The target is Crk-like protein, an adaptor that passes on signals inside cells; the sequence used here may be only one domain of it.

Target sequence: GSSGSSGPLPSTQNGPVFAKAIQKRVPCAYDKTALALEVGDIVKVTRMNINGQWEGEVNGRKGLFPFTHVKIFDPQNPDENESGPSSG

The site combines a greasy surface with a loop edge. Target residues Val17, Trp54, Val70 and Ile72 lie in strands, and Phe67 and Thr68 in a helix. Around them run loops holding Pro10, Gln13, Ile22 and the stretch from Met48 to Gly52.

The binder is a nanobody, numbered sequentially along the chain.

Starting binder sequence: QVQLQESGGGLVQPGGSLRLSCAASGSDYELLMMGWYRQAPGKQREQVATIIWVTIELYADSVKGRFTISRDNAKNTVYLQMNSLKPEDTAVYYCNAIYRGDDGPIYESWGQGTQVTVSS

Modelled complex:
């Protein structure tokens, strides 16, 4: 049956989308356009190119990164899998 | 590996509509991206529409407002609803998927293509 899937999309058109890095990325030293990533970095996604090379910002650094290295992060639903800090 | 099967192509008049389907088969993978490319005679293949994970729909400027991509996760099938078709939409449409295998690496698969012809 019809799913009614026309409901609201994530607000990618109206503001930045946040994503959490799931894979470390070490760009070549001479590649000024690439965004370095560490696992757990929160990326402010500023442009989603259709080819999967997205533009974003981490700690004030801007650059391009592949979407396969992140997962969408909803700030109103924080990562429920995050452990407490007590055991490490 | 993921195998892709397209369907739904055909001949349609300008202003008409078609819906393409692409079913992904196989097991033990996580679909990261599915989408559609097209190639008209004498032109380079171009990306048309992409759905990333299950929520992020991205479109080429030339089709925004006319084409809609959607995904049925239960069937691992993506659809391209093409409305207000124009002769310049005539092309072979290819389904593409990027997925993570259960062994961890990222893989890419392509369908064989389905012809869409828009002419009066």
């Amino acid at each position: 049956g019809s799913s009614g899937s026309s409901g609201p999309l994530p607000s990618t058109q109206n503001g930045p989308v946040f994503a959490k890095a799931i894979q470390k990325r070490v760009p070549c030293a001479y590649d000024k356009t690439a965004l370095a990533l560490e696992v757990g970095d929160i990326v402010k996604v500023t442009r989603m190119n259709i080819n999967g090379q997205w533009e974003g910002e981490v700690n004030g650094r801007k650059g391009l990164f592949p979407f396969t290295h992140v997962k969408i992060f909803d700030p109103q639903n924080p990562d429920e899998n995050e452990s407490g800090p007590s055991s490490g | 590996q993921v195998q892709l099967q397209e369907s739904g192509g055909g001949l349609v008049q300008p202003g008409g509509s078609l819906r393409l389907s692409c079913a992904a088969s196989g097991s033990d993978y996580e679909l990261l991206m599915m989408g559609w490319y097209r190639q008209a005679p004498g032109k380079q293949r171009e990306q048309v529409a992409t759905i990333i994970w299950v929520t992020i729909e991205l479109y080429a400027d030339s089709v925004k407002g006319r084409f809609t991509i959607s995904r049925d996760n239960a069937k691992n099938t993506v659809y391209l609803q093409m409305n207000s078709l124009k002769p310049e939409d005539t092309a072979v449409y290819y389904c593409n998927a990027i997925y993570r295998g259960d062994d961890g690496p990222i893989y890419e698969s392509w369908g064989q293509g389905t012809q869409v012809t828009v002419s009066s």

In the starting design, CDR2 did most of the work. Binder Ile52 and Trp53 covered target Trp54 and Phe67, while Ile56 and Leu58 reached Met48. Framework Gln47 hydrogen-bonded through its side chain to the backbone of target Ile50, and CDR3 Arg100 did the same to Thr68. CDR1 added Leu32 and Met33 against Phe67, and a salt bridge from Glu30 to Lys71.

No structure or effect described here was measured: a structure prediction model built the complexes, and its scoring of the interface supplied every verdict on binding.

## Round 1: Glu57→Asp

In CDR2, Glu57→Asp was predicted to weaken binding, so the starting design remained the running best. Glu57 had no steady contact with the target. Aspartate keeps the negative charge on a shorter side chain, but the model did not settle on a reliable placement for the variant, so the contacts cannot explain the loss.

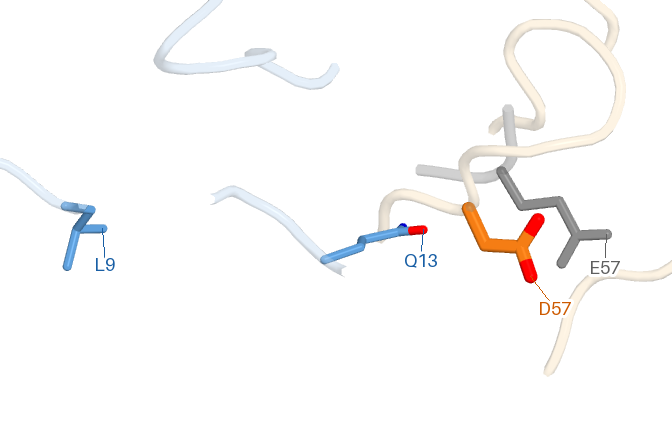
Binder Glu57→Asp, with the old side chain in gray, the new one in orange, and target residues Leu9 and Gln13 in blue. Each close-up shows one of several predicted models, with close polar atoms joined by dashes; some don't hold up in repeat predictions, and the text doesn't count them.

## Round 2: Arg100→Tyr

The CDR3 replacement Arg100→Tyr was computed to be unfavorable, and the starting design stayed in place. Arg100 had used its side chain to hydrogen-bond to the backbone of target Thr68. Tyrosine is uncharged and shaped differently, so losing that bond may have contributed, though the variant's pose was too uncertain to show what replaced it.

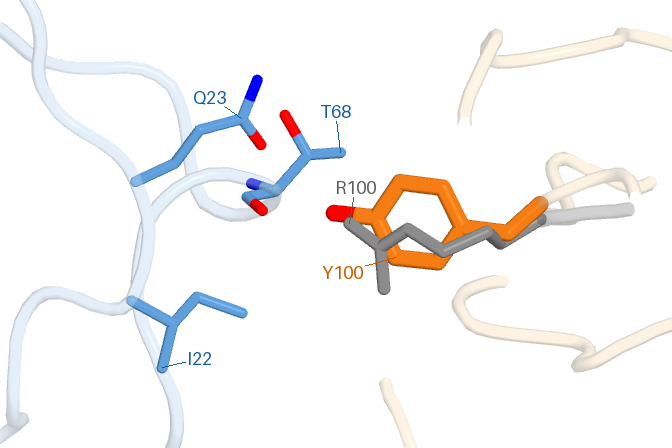
Binder Arg100→Tyr, the variant laid onto the earlier design's pose, near target residues Ile22, Gln23 and Thr68.

## Round 3: Ile56→Trp

Ile56→Trp, in CDR2, was predicted to be harmful and was not carried forward. The isoleucine had nestled among target Met48, Trp54 and Ile72, a wholly hydrophobic setting. Tryptophan is also hydrophobic but far larger, and its bulk may have been hard to fit; without a trustworthy pose, that remains a guess.

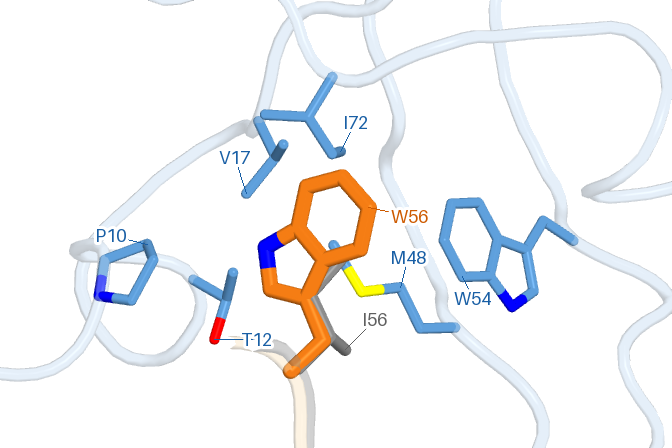
Binder Ile56→Trp, the variant laid onto the earlier design's pose, with target residues Pro10, Thr12, Val17, Met48, Trp54 and Ile72.

## Round 4: Thr55→Val and Tyr59→Asn

Two CDR2 replacements, Thr55→Val and Tyr59→Asn, were made together and were predicted to weaken binding. The starting design was kept. Thr55 had no steady contact with the target, and Tyr59 only grazed target Ile50. Neither change can be blamed separately, and the model's unsure placement of the pair leaves the cause open.

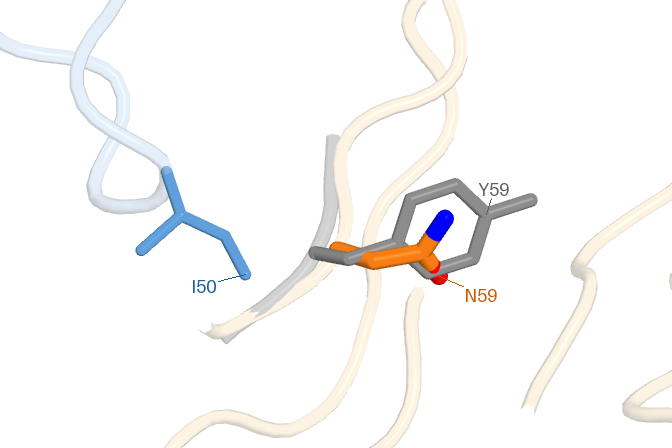
Binder Tyr59→Asn, the variant laid onto the earlier design's pose, beside target Ile50.

## Round 5: Ile52→Phe and Trp53→Phe

The paired CDR2 replacements Ile52→Phe and Trp53→Phe were predicted to strengthen binding, and the double variant became the running best. Phe52 kept the old contacts with target Trp54 and Phe67 and added Ile50 and Gly52. Phe53 held Trp54, Phe67 and Ile72 but gave up Val70 and Lys71. The pose shifted, bringing CDR3 Ile98 against Phe67. A broad aromatic ring at 52 may suit this greasy surface, but the two changes were not separated.

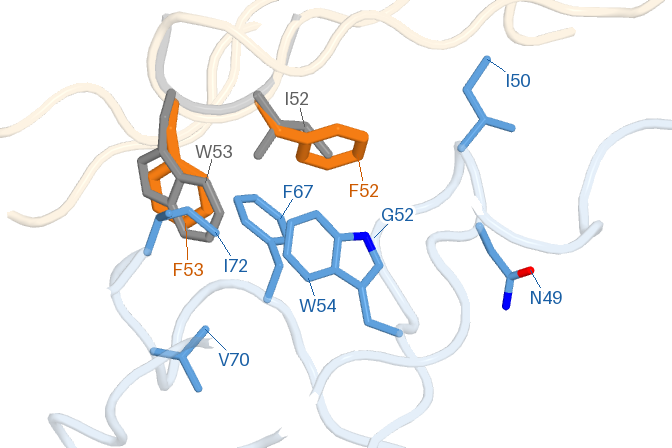
Binder Ile52→Phe and Trp53→Phe, the old binder laid onto the new pose, with target residues Asn49, Ile50, Gly52, Trp54, Phe67, Val70 and Ile72.

## Round 6: Ile56→Tyr

Placed in the new running best, Ile56→Tyr was computed to be unfavorable and was dropped. Ile56 had rested on target Met48 and Ile72; Tyr56 kept Met48, lost Ile72, and reached Pro10 and Val17. Elsewhere, the side chain of binder Thr50 gained a hydrogen bond to the backbone of target Ile50, while Phe52 lost its contact with that residue. The lost hydrophobic contacts may have outweighed the gains.

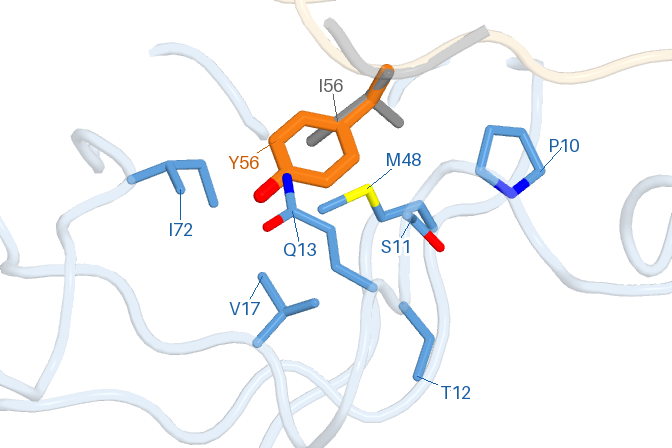
Binder Ile56→Tyr, with target residues Pro10, Ser11, Thr12, Gln13, Val17, Met48 and Ile72.

## Round 7: Phe53→His

Phe53→His was predicted to weaken binding, leaving the double-phenylalanine design as the running best. Phe53 had covered target Trp54, Phe67 and Ile72, but His53 kept only Ile72, and the pose moved. Histidine is aromatic yet smaller and more polar, which probably makes it a poorer partner for this hydrophobic patch.

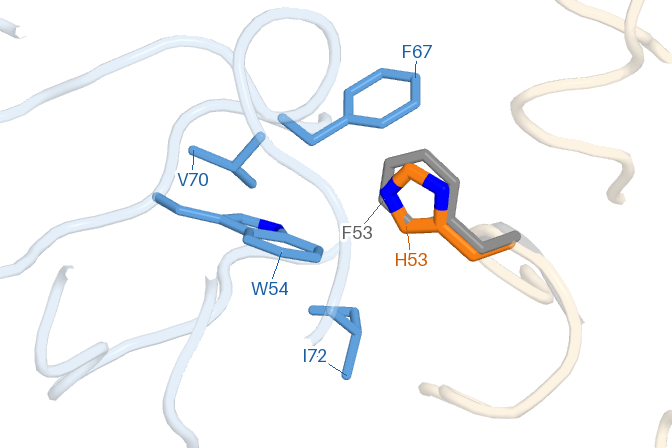
Binder Phe53→His, the old binder laid onto the new pose, with target residues Trp54, Phe67, Val70 and Ile72.

## Round 8: Met33→Ala

In CDR1, Met33→Ala was predicted to be helpful, and Ala33 joined the running best. Both side chains touched target Phe67, although alanine is much the smaller. The pose shifted as well, so the benefit may have come from easing the fit around Phe67 rather than from any new contact.

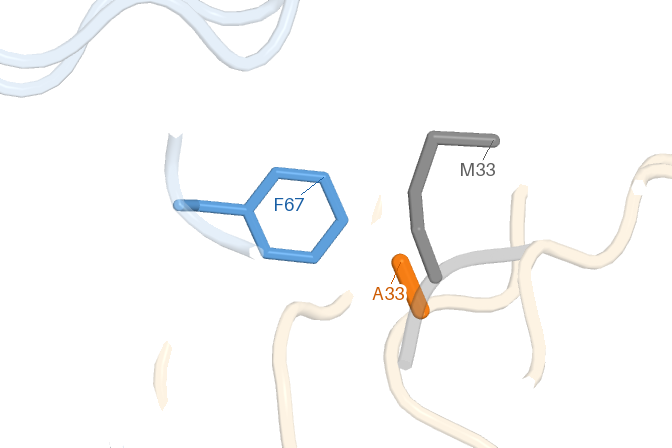
Binder Met33→Ala, beside target Phe67.

## Round 9: Tyr59→Gln

Tyr59→Gln was computed to be unfavorable, and the running best kept its tyrosine. Before and after, residue 59 made only marginal contact with target Ile50. Binder Glu30 even gained a salt bridge with target Lys71, which would normally be expected to help. The listed contacts therefore do not account for the result.

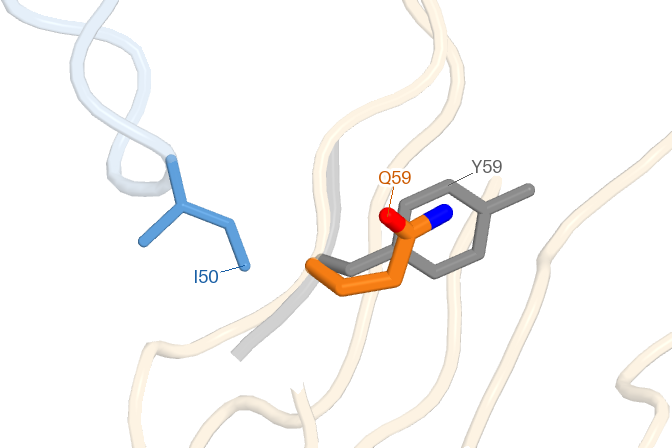
Binder Tyr59→Gln, beside target Ile50.

## Round 10: Ile56→Tyr

Tried again, now alongside Ala33, Ile56→Tyr was predicted to be harmless: binding was about the same, and the running best kept Ile56. This time tyrosine held on to target Met48 and Ile72 and gained Val17, at the cost of Trp54. That exchange of one hydrophobic neighbor for another, in a shifted pose, fits a neutral outcome.

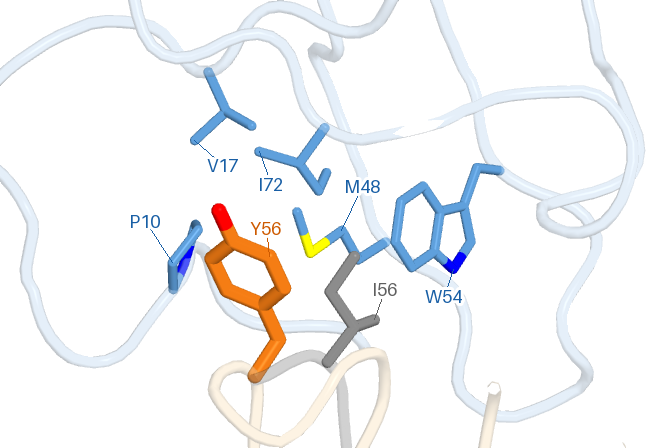
Binder Ile56→Tyr in the design carrying Ala33, with target residues Pro10, Val17, Met48, Trp54 and Ile72.

## Round 11: Leu58→His

Leu58→His, near the end of CDR2, was predicted to weaken binding severely and was rejected. Leu58 had lain against target Met48 and Ile50. His58 still touched both, and its side chain added a hydrogen bond to the backbone of Met48. On paper that is a gain, so the contacts do not explain so large a loss.

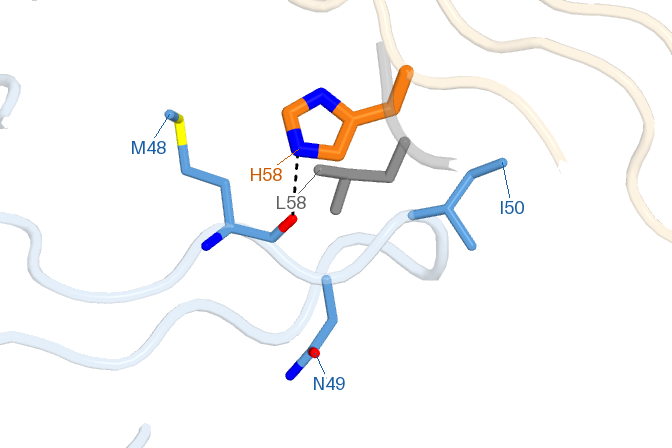
Binder Leu58→His, with target residues Met48, Asn49 and Ile50.

## Round 12: Phe52→Leu and Ile106→Phe

Phe52→Leu in CDR2 and Ile106→Phe in CDR3, made together, were computed to be strongly unfavorable, so neither was kept. Phe52 had covered target Ile50, Gly52, Trp54 and Phe67, while Ile106 had touched Thr68. Leucine lacks the ring that spanned those four residues, which may have mattered, but the pose was unreliable and the pair cannot be untangled.

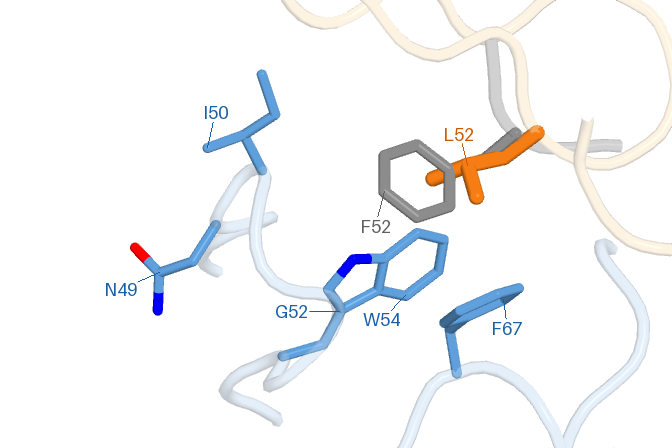
Binder Phe52→Leu, with target residues Asn49, Ile50, Gly52, Trp54 and Phe67.

## Round 13: Leu58→Lys

Leu58→Lys was predicted to be neutral, and the running best retained leucine. Lys58 still touched target Met48 and Ile50. Despite its charged end, lysine has a long hydrocarbon stretch that could plausibly stand in for leucine against these residues.

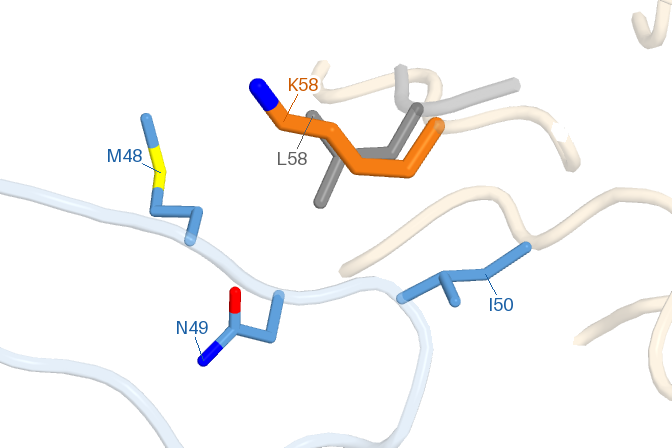
Binder Leu58→Lys, with target residues Met48, Asn49 and Ile50.

## Round 14: Leu31→Asp

The CDR1 replacement Leu31→Asp was computed to be favorable, and Asp31 entered the running best. Neither side chain made steady contact with the target, so no direct interaction explains the gain. Exchanging a greasy side chain for a charged one away from the interface may have helped indirectly.

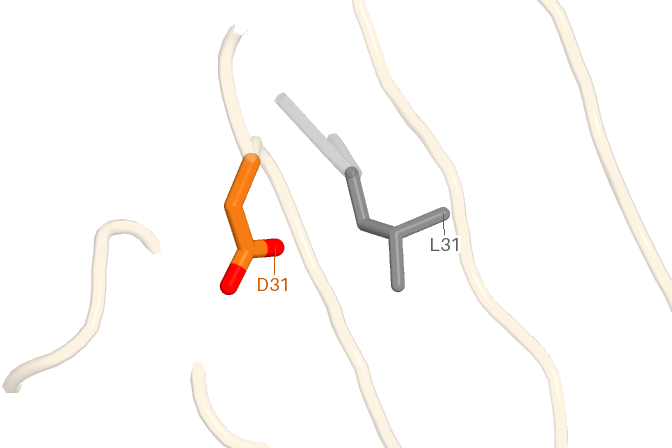
Binder Leu31→Asp, with no target residue close enough to be drawn.

## Round 15: Phe52→Tyr and Phe53→Asn

Together, Phe52→Tyr and Phe53→Asn were predicted to weaken binding greatly, and both phenylalanines stayed. Tyr52 kept every contact of Phe52 and added side-chain hydrogen bonds to the backbones of target Ile50 and Gly52. Asn53, by contrast, only skimmed Phe67, Val70, Lys71 and Ile72, and lost Trp54. The small, polar asparagine is the likelier culprit, though the pair was not split.

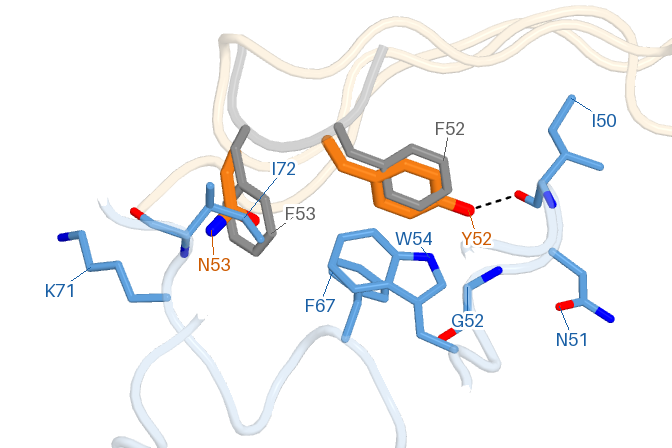
Binder Phe52→Tyr and Phe53→Asn, with target residues Ile50, Asn51, Gly52, Trp54, Phe67, Lys71 and Ile72.

## Round 16: Ile106→Val

Ile106→Val, in CDR3, was predicted to make almost no difference, and the running best was left unchanged. Valine, slightly smaller but equally hydrophobic, still rested on target Thr68. The pose shifted, and CDR1 Leu32 came to touch Thr68 too, without a predicted benefit.

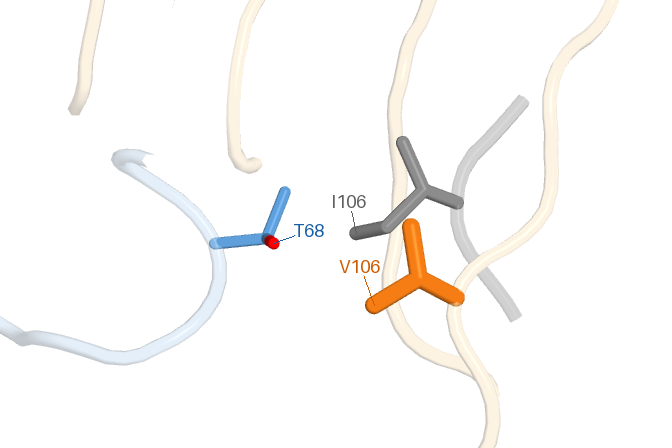
Binder Ile106→Val, beside target Thr68.

## Round 17: Ile56→Tyr

With Asp31 now present as well, Ile56→Tyr was predicted to strengthen binding, and Tyr56 was carried forward. It kept the isoleucine's contacts with target Met48 and Ile72 while adding Pro10 and Val17. A larger aromatic side chain that gains neighbors without losing any offers a reasonable explanation.

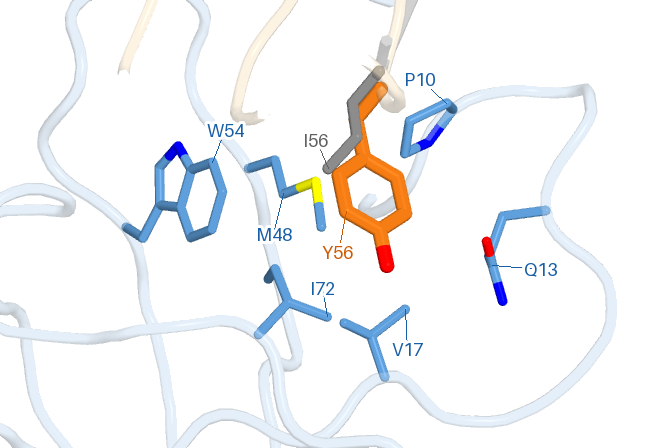
Binder Ile56→Tyr in the design carrying Ala33 and Asp31, with target residues Pro10, Gln13, Val17, Met48, Trp54 and Ile72.

## Round 18: Tyr59→Met

Tyr59→Met was computed to be neutral, so the running best kept Tyr59. The methionine left target Ile50 for Ser5, touching it and hydrogen-bonding to it through the binder's own backbone. Glu30 gained a salt bridge with target Lys71, but Arg100 also came close to that lysine, and the repulsion between like charges may have offset the gains.

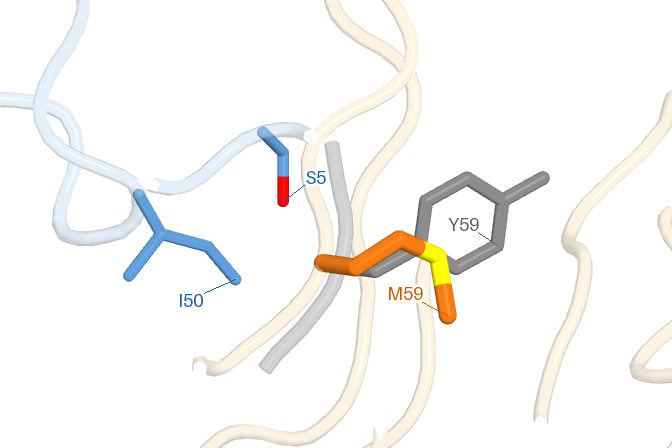
Binder Tyr59→Met, with target residues Ser5 and Ile50.

## The best design

The best design overall was the one reached in round 17, carrying Asp31, Ala33, Phe52, Phe53 and Tyr56. It was predicted to bind far more strongly than the starting design, with moderate confidence in its interface.

Final binder sequence: QVQLQESGGGLVQPGGSLRLSCAASGSDYEDLAMGWYRQAPGKQREQVATIFFVTYELYADSVKGRFTISRDNAKNTVYLQMNSLKPEDTAVYYCNAIYRGDDGPIYESWGQGTQVTVSS

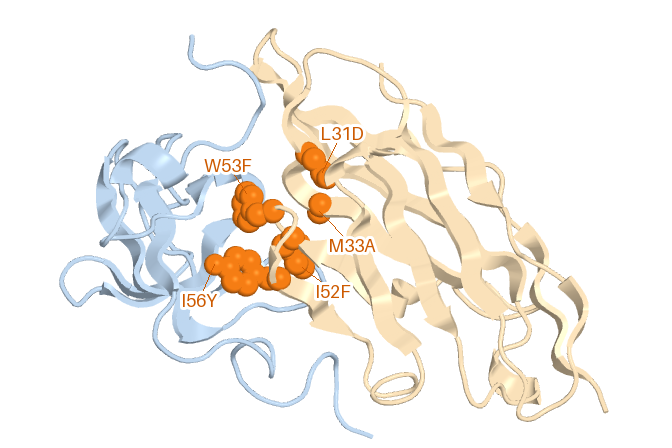
The whole final complex, with the target in pale blue, the binder in pale orange, and the side chains that differ from the start as orange spheres.

## What this target wants from a binder

The predictions favor a hydrophobic, largely aromatic CDR2. Phenylalanine at 52 and 53 covers target Trp54 and Phe67, with 52 also reaching Ile50 and Gly52. Position 53 should stay hydrophobic: histidine was predicted to be harmful, and asparagine was part of a strongly unfavorable pair. At 52, leucine and tyrosine were tried only in losing pairs, so neither has been judged alone.

Position 56 favors tyrosine when it can keep Met48 and Ile72 while reaching Pro10 and Val17. Its predicted effect ran from harmful to helpful as the surrounding design changed, so it is worth retesting in each new context. Tryptophan there was unfavorable. At 58, leucine or lysine suits Met48 and Ile50, whereas histidine is best avoided even though it adds a hydrogen bond.

In CDR1, the predictions favor a small alanine at 33, against Phe67, and aspartate at 31, for reasons the contacts do not show. In CDR3, arginine at 100 is worth keeping for its bond to the Thr68 backbone, and 106 accepts isoleucine or valine. Gln47, which binds the Ile50 backbone, was never varied.

Residues with little contact still deserve care: Glu57→Asp and Tyr59→Gln were both predicted to weaken binding, while methionine at 59 was neutral. Above all, an added hydrogen bond is no guarantee of a better design here; keeping the hydrophobic surface well covered appears to be the safer guide.